Q: What is the target?

A: It is a NUDIX domain-containing protein from Ligilactobacillus, or possibly one domain of it. What is described here as a structure or a change in binding is computed, not measured.

Q: The target sequence is: MIVKVSALIVYDNKILGVLKKKHQSFWILPGGKVRNNEKLKSALYRELWEELEIVKRNVKSMKYLMDFSTSSQFSKDELLTKLFKVVLYDNNKINPSHEILKYSWIDVNTANQRNDIATGFSDIVIPMVKEKKIL

The starting design, a 91-residue minibinder, is: GKELEEMIEEVQDLIDGLKDFLNPIFDILEDLQDIKDKLRDGPGGKSKENKELVEEIQEIEYKLDDIAIEVKKPIKKLYKIKDKLEEELAQ

The two are predicted to dock like this:
Amino acid sequence: MIVKVSALIVYDNKILGVLKKKHQSFWILPGGKVRNNEKLKSALYRELWEELEIVKRNVKSMKYLMDFSTSSQFSKDELLTKLFKVVLYDNNKINPSHEILKYSWIDVNTANQRNDIATGFSDIVIPMVKEKKIL
Amino acid sequence: GKELEEMIEEVQDLIDGLKDFLNPIFDILEDLQDIKDKLRDGPGGKSKENKELVEEIQEIEYKLDDIAIEVKKPIKKLYKIKDKLEEELAQ
């Protein structure tokens, strides 16, 4: 079981998705593995800084939403994801970095018509956002 | 060959070392947020004294953010060096 944190970054009925340079077939939520003895929000700040150059002063809120489990689409390992809703002050201060090829704002209302969104994101997070009207 | 592979691993180790150097910074930023939340939601809530303490904490957070921003710069350069070594290995 691998534990990771992921950010549901929301803006104008859209969710931020990223493409990794190594695995460009599917859009995923930004985030990453939690290290030993690392606090969950600390891990998420670190991953947002590393992947997107998002720093603490740009984070308006970071609130826990839910856990969910999936098999990784790339490695078949079981993943336990700790999902946080994140709102930024400036949605234009996002700079893909390191392993991230690019980002995109994914429209929640049309996302279920796509086949390029990773499991977990497509079959758990998108439906949950639509059902609970979290945006 | 083998020497290029070893150099690539050494560059990655340096990158990881710089990232690990920042781990306490991210922990401190979270702890400072918890303190700000307690000041805002607890006894004395919206008092002038609590608002001033929150502002002082925010100034500390800005300086810690600046450290993270500045450490990102050498990390980016190390990744470019790693990319060039990987290109040489692929030839």

Where on the target does it sit?

A: The site includes the target's helical residues Lys41, Ser42, Tyr45, Arg46, Trp49, Glu50, Lys56 and Arg57, along with Arg35, Lys39, Glu53, Val55, His98 and Glu99 in loops. The binder faces it with its first and second helices.

Q: With that design as the parent sequence, is the K72M variant predicted to bind more strongly?

A: No, it is predicted to bind more weakly. Lys72, in the binder's second helix, lies against the target's Trp49 and Glu53 and hydrogen-bonds to Ser97 and the Glu50 backbone. Methionine has no charged tip and keeps only the Trp49 contact. The first helix's contacts shift too: binder Asp16 pairs with the target's Arg35, but Lys19 comes near that like charge, Asn23 loses its bond to it, and Leu22 leaves Trp49. Either set of changes could be responsible.

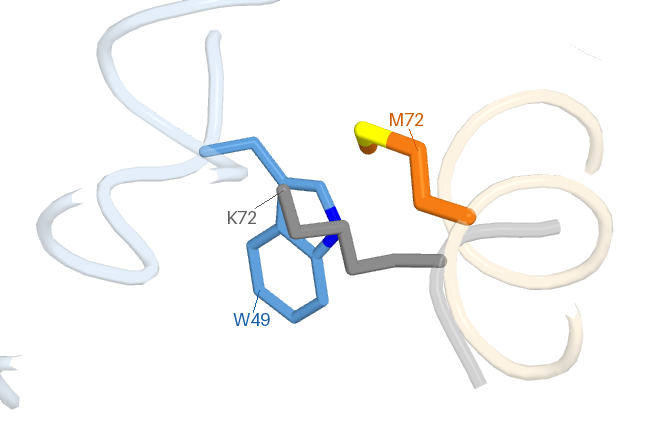
K72M beside the target's Trp49, with the old binder laid onto the new pose, the old side chain gray, the new one orange and target residues blue. Each close-up shows one of several predicted models, with close polar atoms joined by dashes; only those that persist from model to model count as bonds in the text.

Q: If the D20P variant were built, would it beat the parent sequence?

A: Probably not; it is predicted to fall far short, with no reliable placement on the target. Asp20, in the binder's first helix, forms a salt bridge with the target's Arg35. Proline removes the charge and also lacks the backbone NH that a helix uses for hydrogen bonding, so it may distort this stretch.

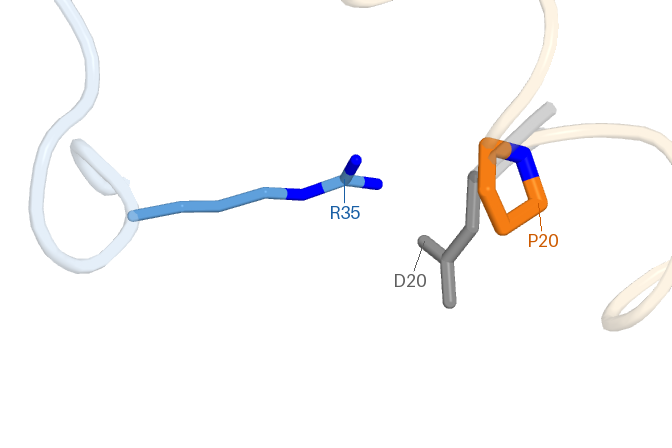
D20P with the target's Arg35.

Q: Does the D20E+E30Y+Y79Q variant hold the target more tightly?

A: Seemingly not; its predicted grip loosens. Binder Glu20 fails to keep the salt bridge to the target's Arg35. Tyr30 touches the target's Lys39 as well as Lys41, but removes an acid from a basic patch. Gln79 only grazes the target's His98, which Tyr79 both lies against and hydrogen-bonds to, and binder Ile75 slips off Trp49. This variant alone cannot apportion the loss.

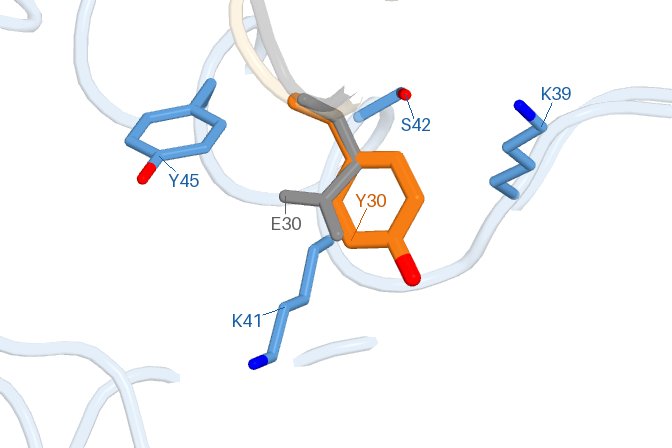
E30Y among the target's Lys39, Lys41, Ser42 and Tyr45.

Q: Is D65L+A68F+I69V expected to bind more strongly?

A: No, it is expected to bind far more weakly, and the model finds no dependable arrangement. In the parent's second helix, Asp65 hydrogen-bonds to the backbone of the target's Lys56 and Arg57 and forms a salt bridge with Arg57, none of which a leucine side chain can do. Binder Ala68 rests against the target's Trp49, and Ile69 against Val55. Lost polar bonds, added bulk at 68 or a shorter residue at 69 could each contribute.

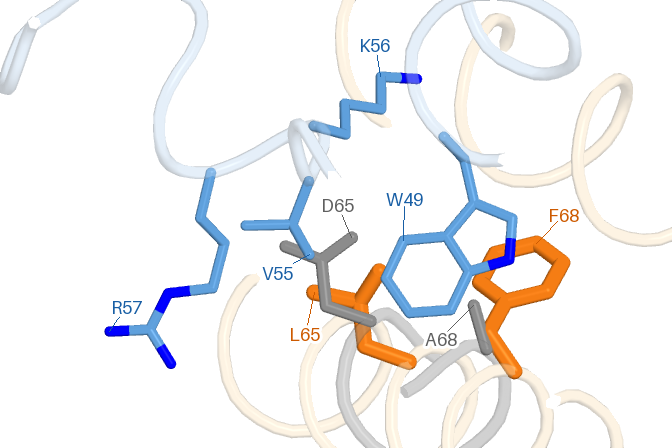
D65L+A68F near the target's Trp49, Val55, Lys56 and Arg57.

Q: Would D20E by itself beat the parent sequence?

A: Probably not; the two are predicted to be about even. The longer acid has no lasting contact with the target, so the Arg35 salt bridge appears dispensable. That suggests proline's trouble here is its effect on the helix, and that E30Y, Y79Q or both account for the loss in D20E+E30Y+Y79Q.

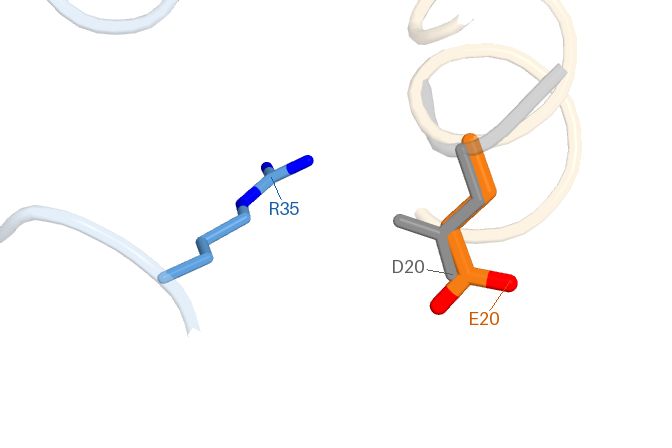
D20E with the target's Arg35.

Q: Does F26T hold on more tightly?

A: Seemingly not; the predicted grip loosens greatly, leaving no trustworthy bound structure. Phe26, in the binder's first helix, nestles against the target's Tyr45, Arg46 and Trp49. Threonine is small and polar, and probably cannot cover the surface that the aromatic ring does.

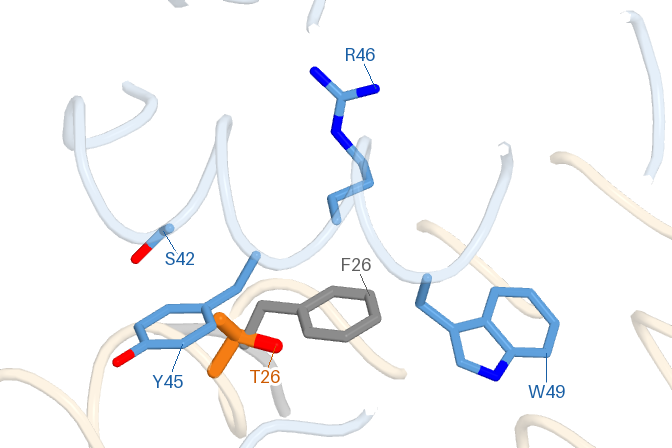
F26T facing the target's Ser42, Tyr45, Arg46 and Trp49.

Q: Is A68R predicted to bind more strongly?

A: No, far more weakly, and the prediction cannot settle where the binder sits. Binder Ala68 lies close enough to the target's Trp49 to hydrogen-bond to it through the backbone. A long, charged arginine likely has no room where a methyl group fits.

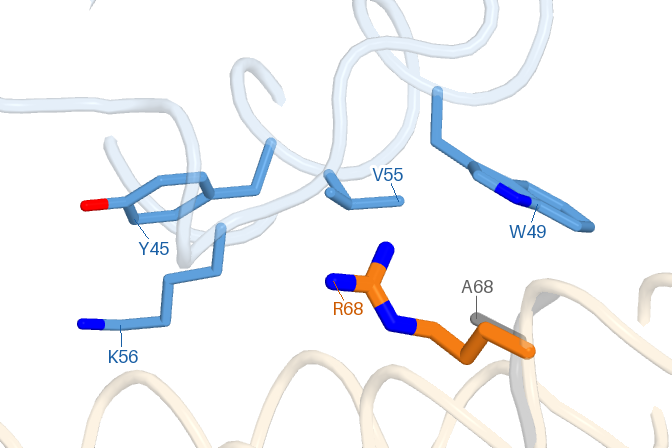
A68R among the target's Tyr45, Trp49, Val55 and Lys56.

Q: Suppose D27E+E30Q+D65Q were built. Would it outdo the parent sequence?

A: Probably not; it is expected to fall far short, without a credible docked position. Binder Asp27 hydrogen-bonds to the target's Ser42, Glu30 leans on Lys41, and Asp65 grips the Val55 to Arg57 stretch. The variant removes negative charge opposite a basic surface and lengthens the side chains at 27 and 65. Losing Asp65 is a plausible cause, but it is not isolated.

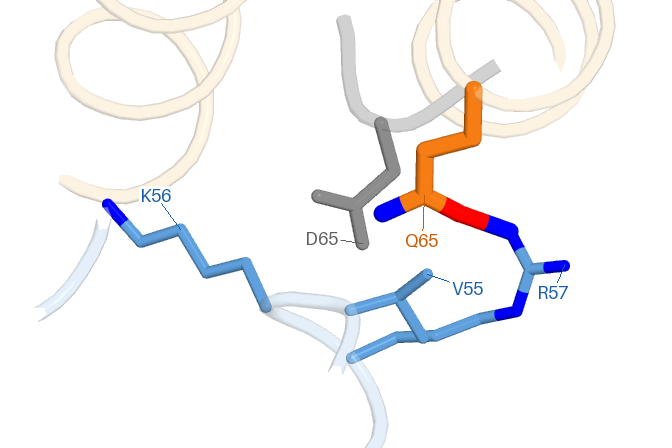
D65Q beside the target's Val55, Lys56 and Arg57.

Q: Does K36P grip the target more tightly?

A: Seemingly not; predicted binding is much weaker, and no convincing complex forms. Binder Lys36 sits near the target's Lys56, so removing its positive charge might relieve some repulsion. However, it lies within the first helix, and disruption by proline probably outweighs any such relief.

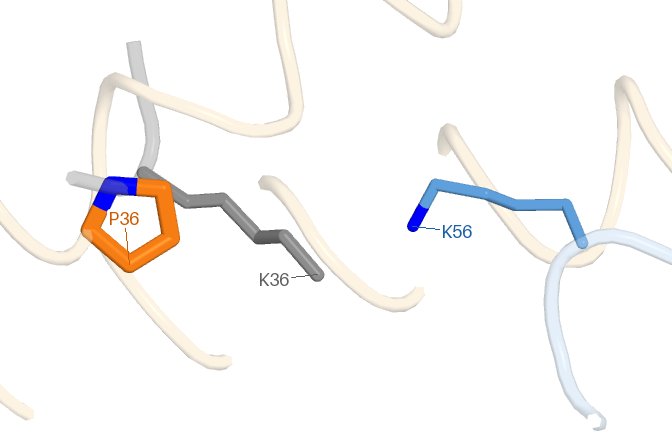
K36P with the target's Lys56.

Q: Is L22M expected to bind more strongly?

A: Yes, it is predicted to bind far more strongly, and it becomes the parent sequence. Both leucine and methionine at this first-helix position touch the target's Trp49. With methionine, Val71 from the binder's second helix reaches that ring too, although binder Lys19 loses its salt bridge to the target's Glu50. The flexible, unbranched side chain may let the helices close more snugly around the tryptophan.

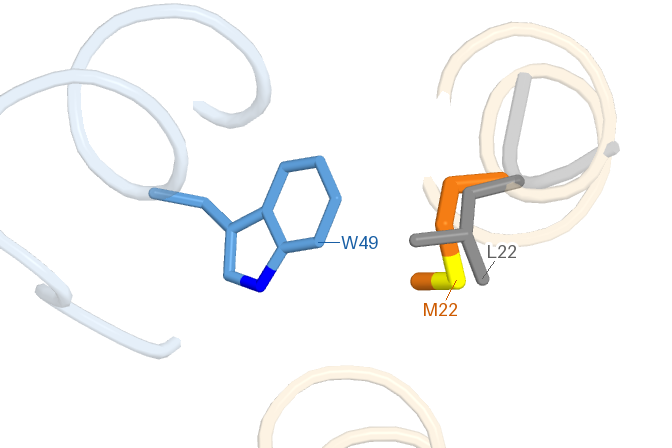
L22M against the target's Trp49.

Q: Would adding Y62D beat this parent sequence?

A: Probably not; they come out about even in the prediction. Tyr62, in the binder's second helix, lies along the target's Arg57. Aspartate replaces that contact with a salt bridge and keeps the backbone hydrogen bond. The exchange seems to be a fair one, and the parent stays as it is.

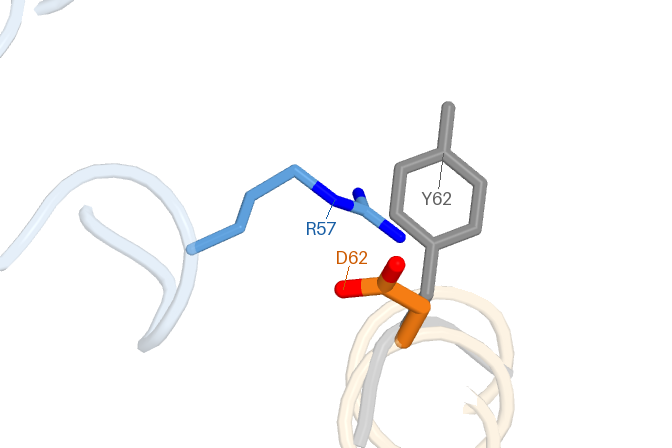
Y62D with the target's Arg57.

Q: Does K76R hold on more tightly?

A: Seemingly not; its modelled grip stays similar, and it is not carried forward. Lysine and arginine at this second-helix position both form a salt bridge with the target's Glu53, so either positive group appears to serve.

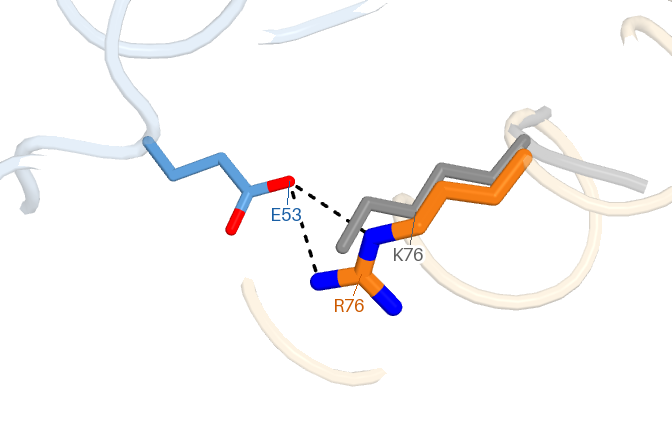
K76R with the target's Glu53.

Q: Is A68V predicted to bind more strongly?

A: No, it is predicted to bind far more weakly. Binder Val68 keeps both the contact with the target's Trp49 and the backbone hydrogen bond, so the contacts do not explain the drop. Together with A68R, it suggests a space too tight for much more than alanine. Valine is also a poorer helix former.

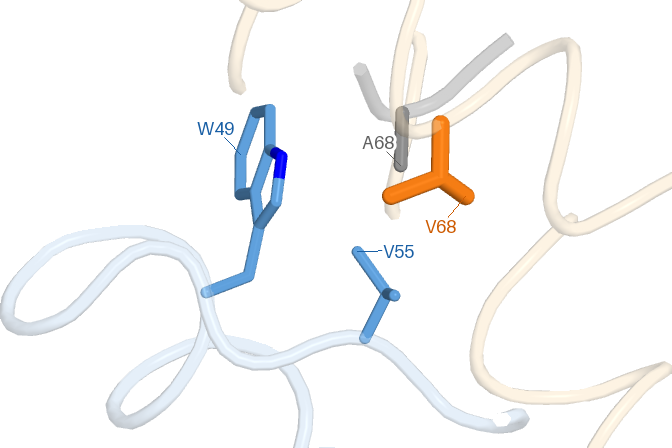
A68V near the target's Trp49 and Val55.

Q: Would K72M, made now alongside Met22, beat the parent sequence?

A: Most likely, yes; it is predicted to bind better and becomes the new parent. Binder Lys72 here already lacks its bond to the target's Ser97. Methionine gives up the bond to the Glu50 backbone but stays against both Trp49 and Glu53, without the first-helix changes seen before. Met22 may have set up a fit that favors a nonpolar neighbor for Trp49. The same mutation can thus have opposite effects in different backgrounds.

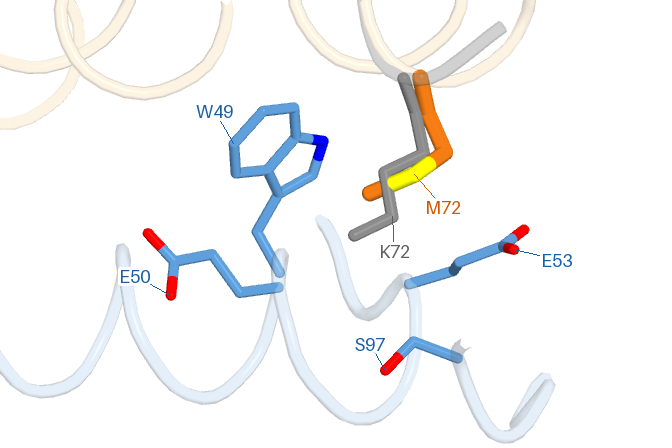
K72M among the target's Trp49, Glu50, Glu53 and Ser97.

Q: Does D27P+E30D+Y62D hold the target more tightly?

A: Seemingly yes; its predicted grip tightens, and all three mutations enter the parent sequence. Binder Pro27 rests on the target's Ser42 instead of hydrogen-bonding to it. Where Glu30 only leans on Lys41, the shorter Asp30 also touches Ser42 and Tyr45, hydrogen-bonds to Ser42's side chain and backbone, and forms a salt bridge with Lys39. Binder Asp62 pairs with Arg57 and Ile69 regains Val55, while Lys19 leaves Glu50 and Asp20 leaves Arg35.

Y62D alone makes little difference in an earlier parent, which points toward the first-helix pair, though neither of those is isolated. Proline is evidently tolerated at this helical position.

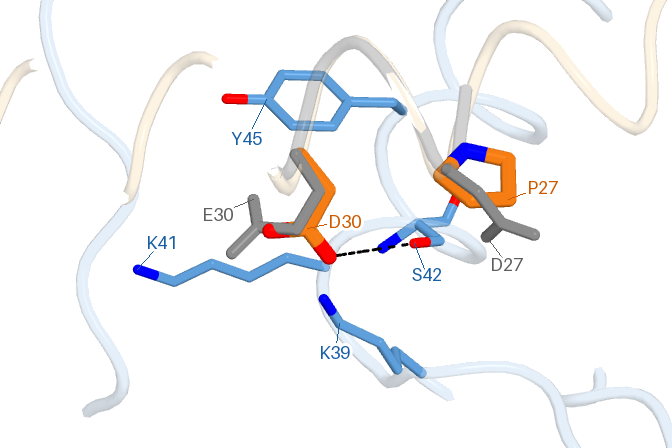
E30D+D27P facing the target's Lys39, Lys41, Ser42 and Tyr45.

Q: Is F26N expected to bind more strongly?

A: No, the prediction is for far weaker binding. Binder Asn26 touches the target's Ser42 and Arg46 but loses Tyr45 and Trp49. Binder Lys19 picks up a contact with Trp49, while Asp30 loses its hold on Lys39, Lys41 and the Ser42 backbone. As with threonine, a small polar residue seems unable to replace the ring, which may also steady neighboring contacts.

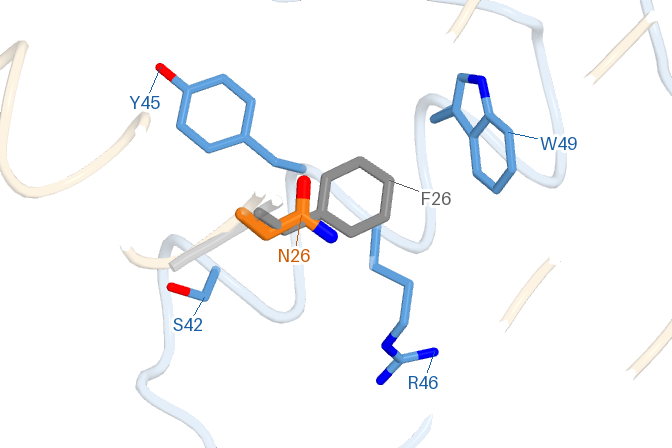
F26N facing the target's Ser42, Tyr45, Arg46 and Trp49.

Q: If K36Q+D65R+A68M were built, would it beat the parent sequence?

A: Probably not; it is predicted to fall far short, with no placement the model can trust. Binder Gln36 removes a like charge near the target's Lys56, but Arg65 puts a positive charge where aspartate bonds to Lys56 and Arg57. Met68 adds bulk beside Trp49. Either of the latter two could be enough to spoil the fit.

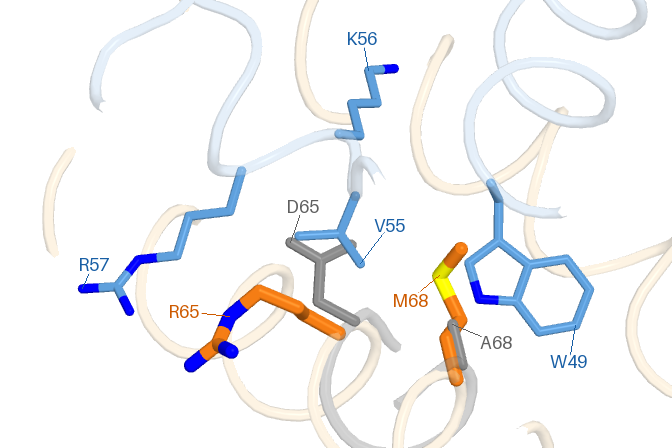
D65R+A68M near the target's Trp49, Val55, Lys56 and Arg57.

Q: Does D34E hold on more tightly?

A: Seemingly not; the predicted grip stays similar, so the parent is unchanged. Either acid at this first-helix position only brushes the target's Lys39, and the extra length brings no firmer contact.

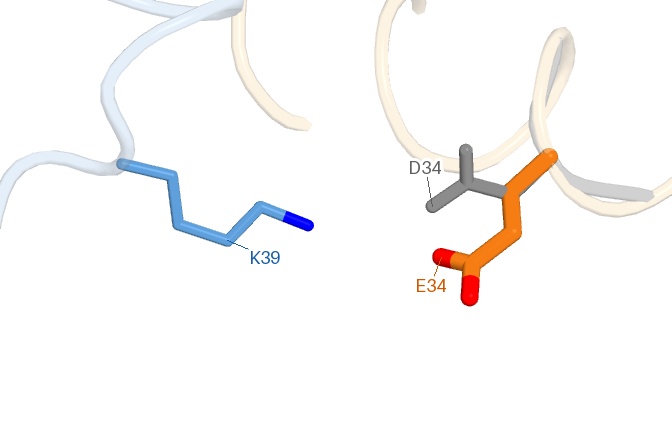
D34E with the target's Lys39.

Q: Which design is best overall?

A: The one carrying L22M+D27P+E30D+Y62D+K72M. It is predicted to bind far better than the starting design, with a confidently modelled interface.

Its sequence is: GKELEEMIEEVQDLIDGLKDFMNPIFPILDDLQDIKDKLRDGPGGKSKENKELVEEIQEIEDKLDDIAIEVMKPIKKLYKIKDKLEEELAQ

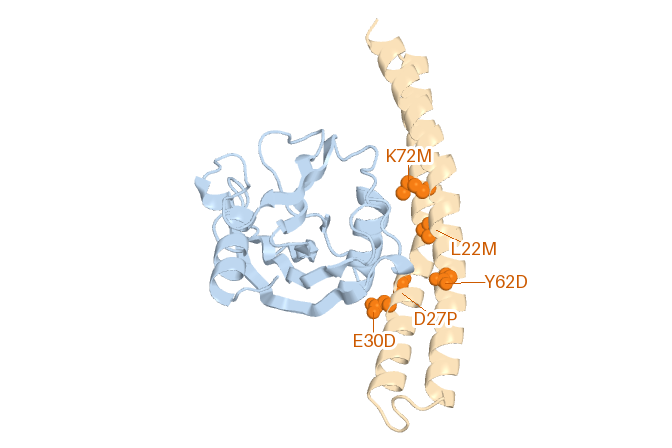
The whole final complex, with the target pale blue, the binder pale orange and the side chains that differ from the start as orange spheres.

Q: What does this target want from a binder?

A: The predictions favor a close, nonpolar fit around the target's Trp49, supplied by binder Met22, Phe26, Ala68, Val71, Met72 and Ile75. Position 26 does best with its aromatic ring and 68 with its tiny side chain, while methionine helps at 72 once Met22 is present.

Around that center, they favor acids facing the target's basic residues: binder Asp30 and Asp31 toward Lys39, and Glu61, Asp65 and Asp66 toward Lys56 and Arg57. Asp65 looks important, although it is only ever changed along with other residues. Position 62 accepts tyrosine or aspartate, 76 takes either lysine or arginine opposite the target's Glu53, and 20 and 34 accept either acid.

The predictions argue against small polar residues at 26, anything bulkier than alanine at 68, combinations that remove Asp65, and proline at 20 or 36, even though the best design has one at 27.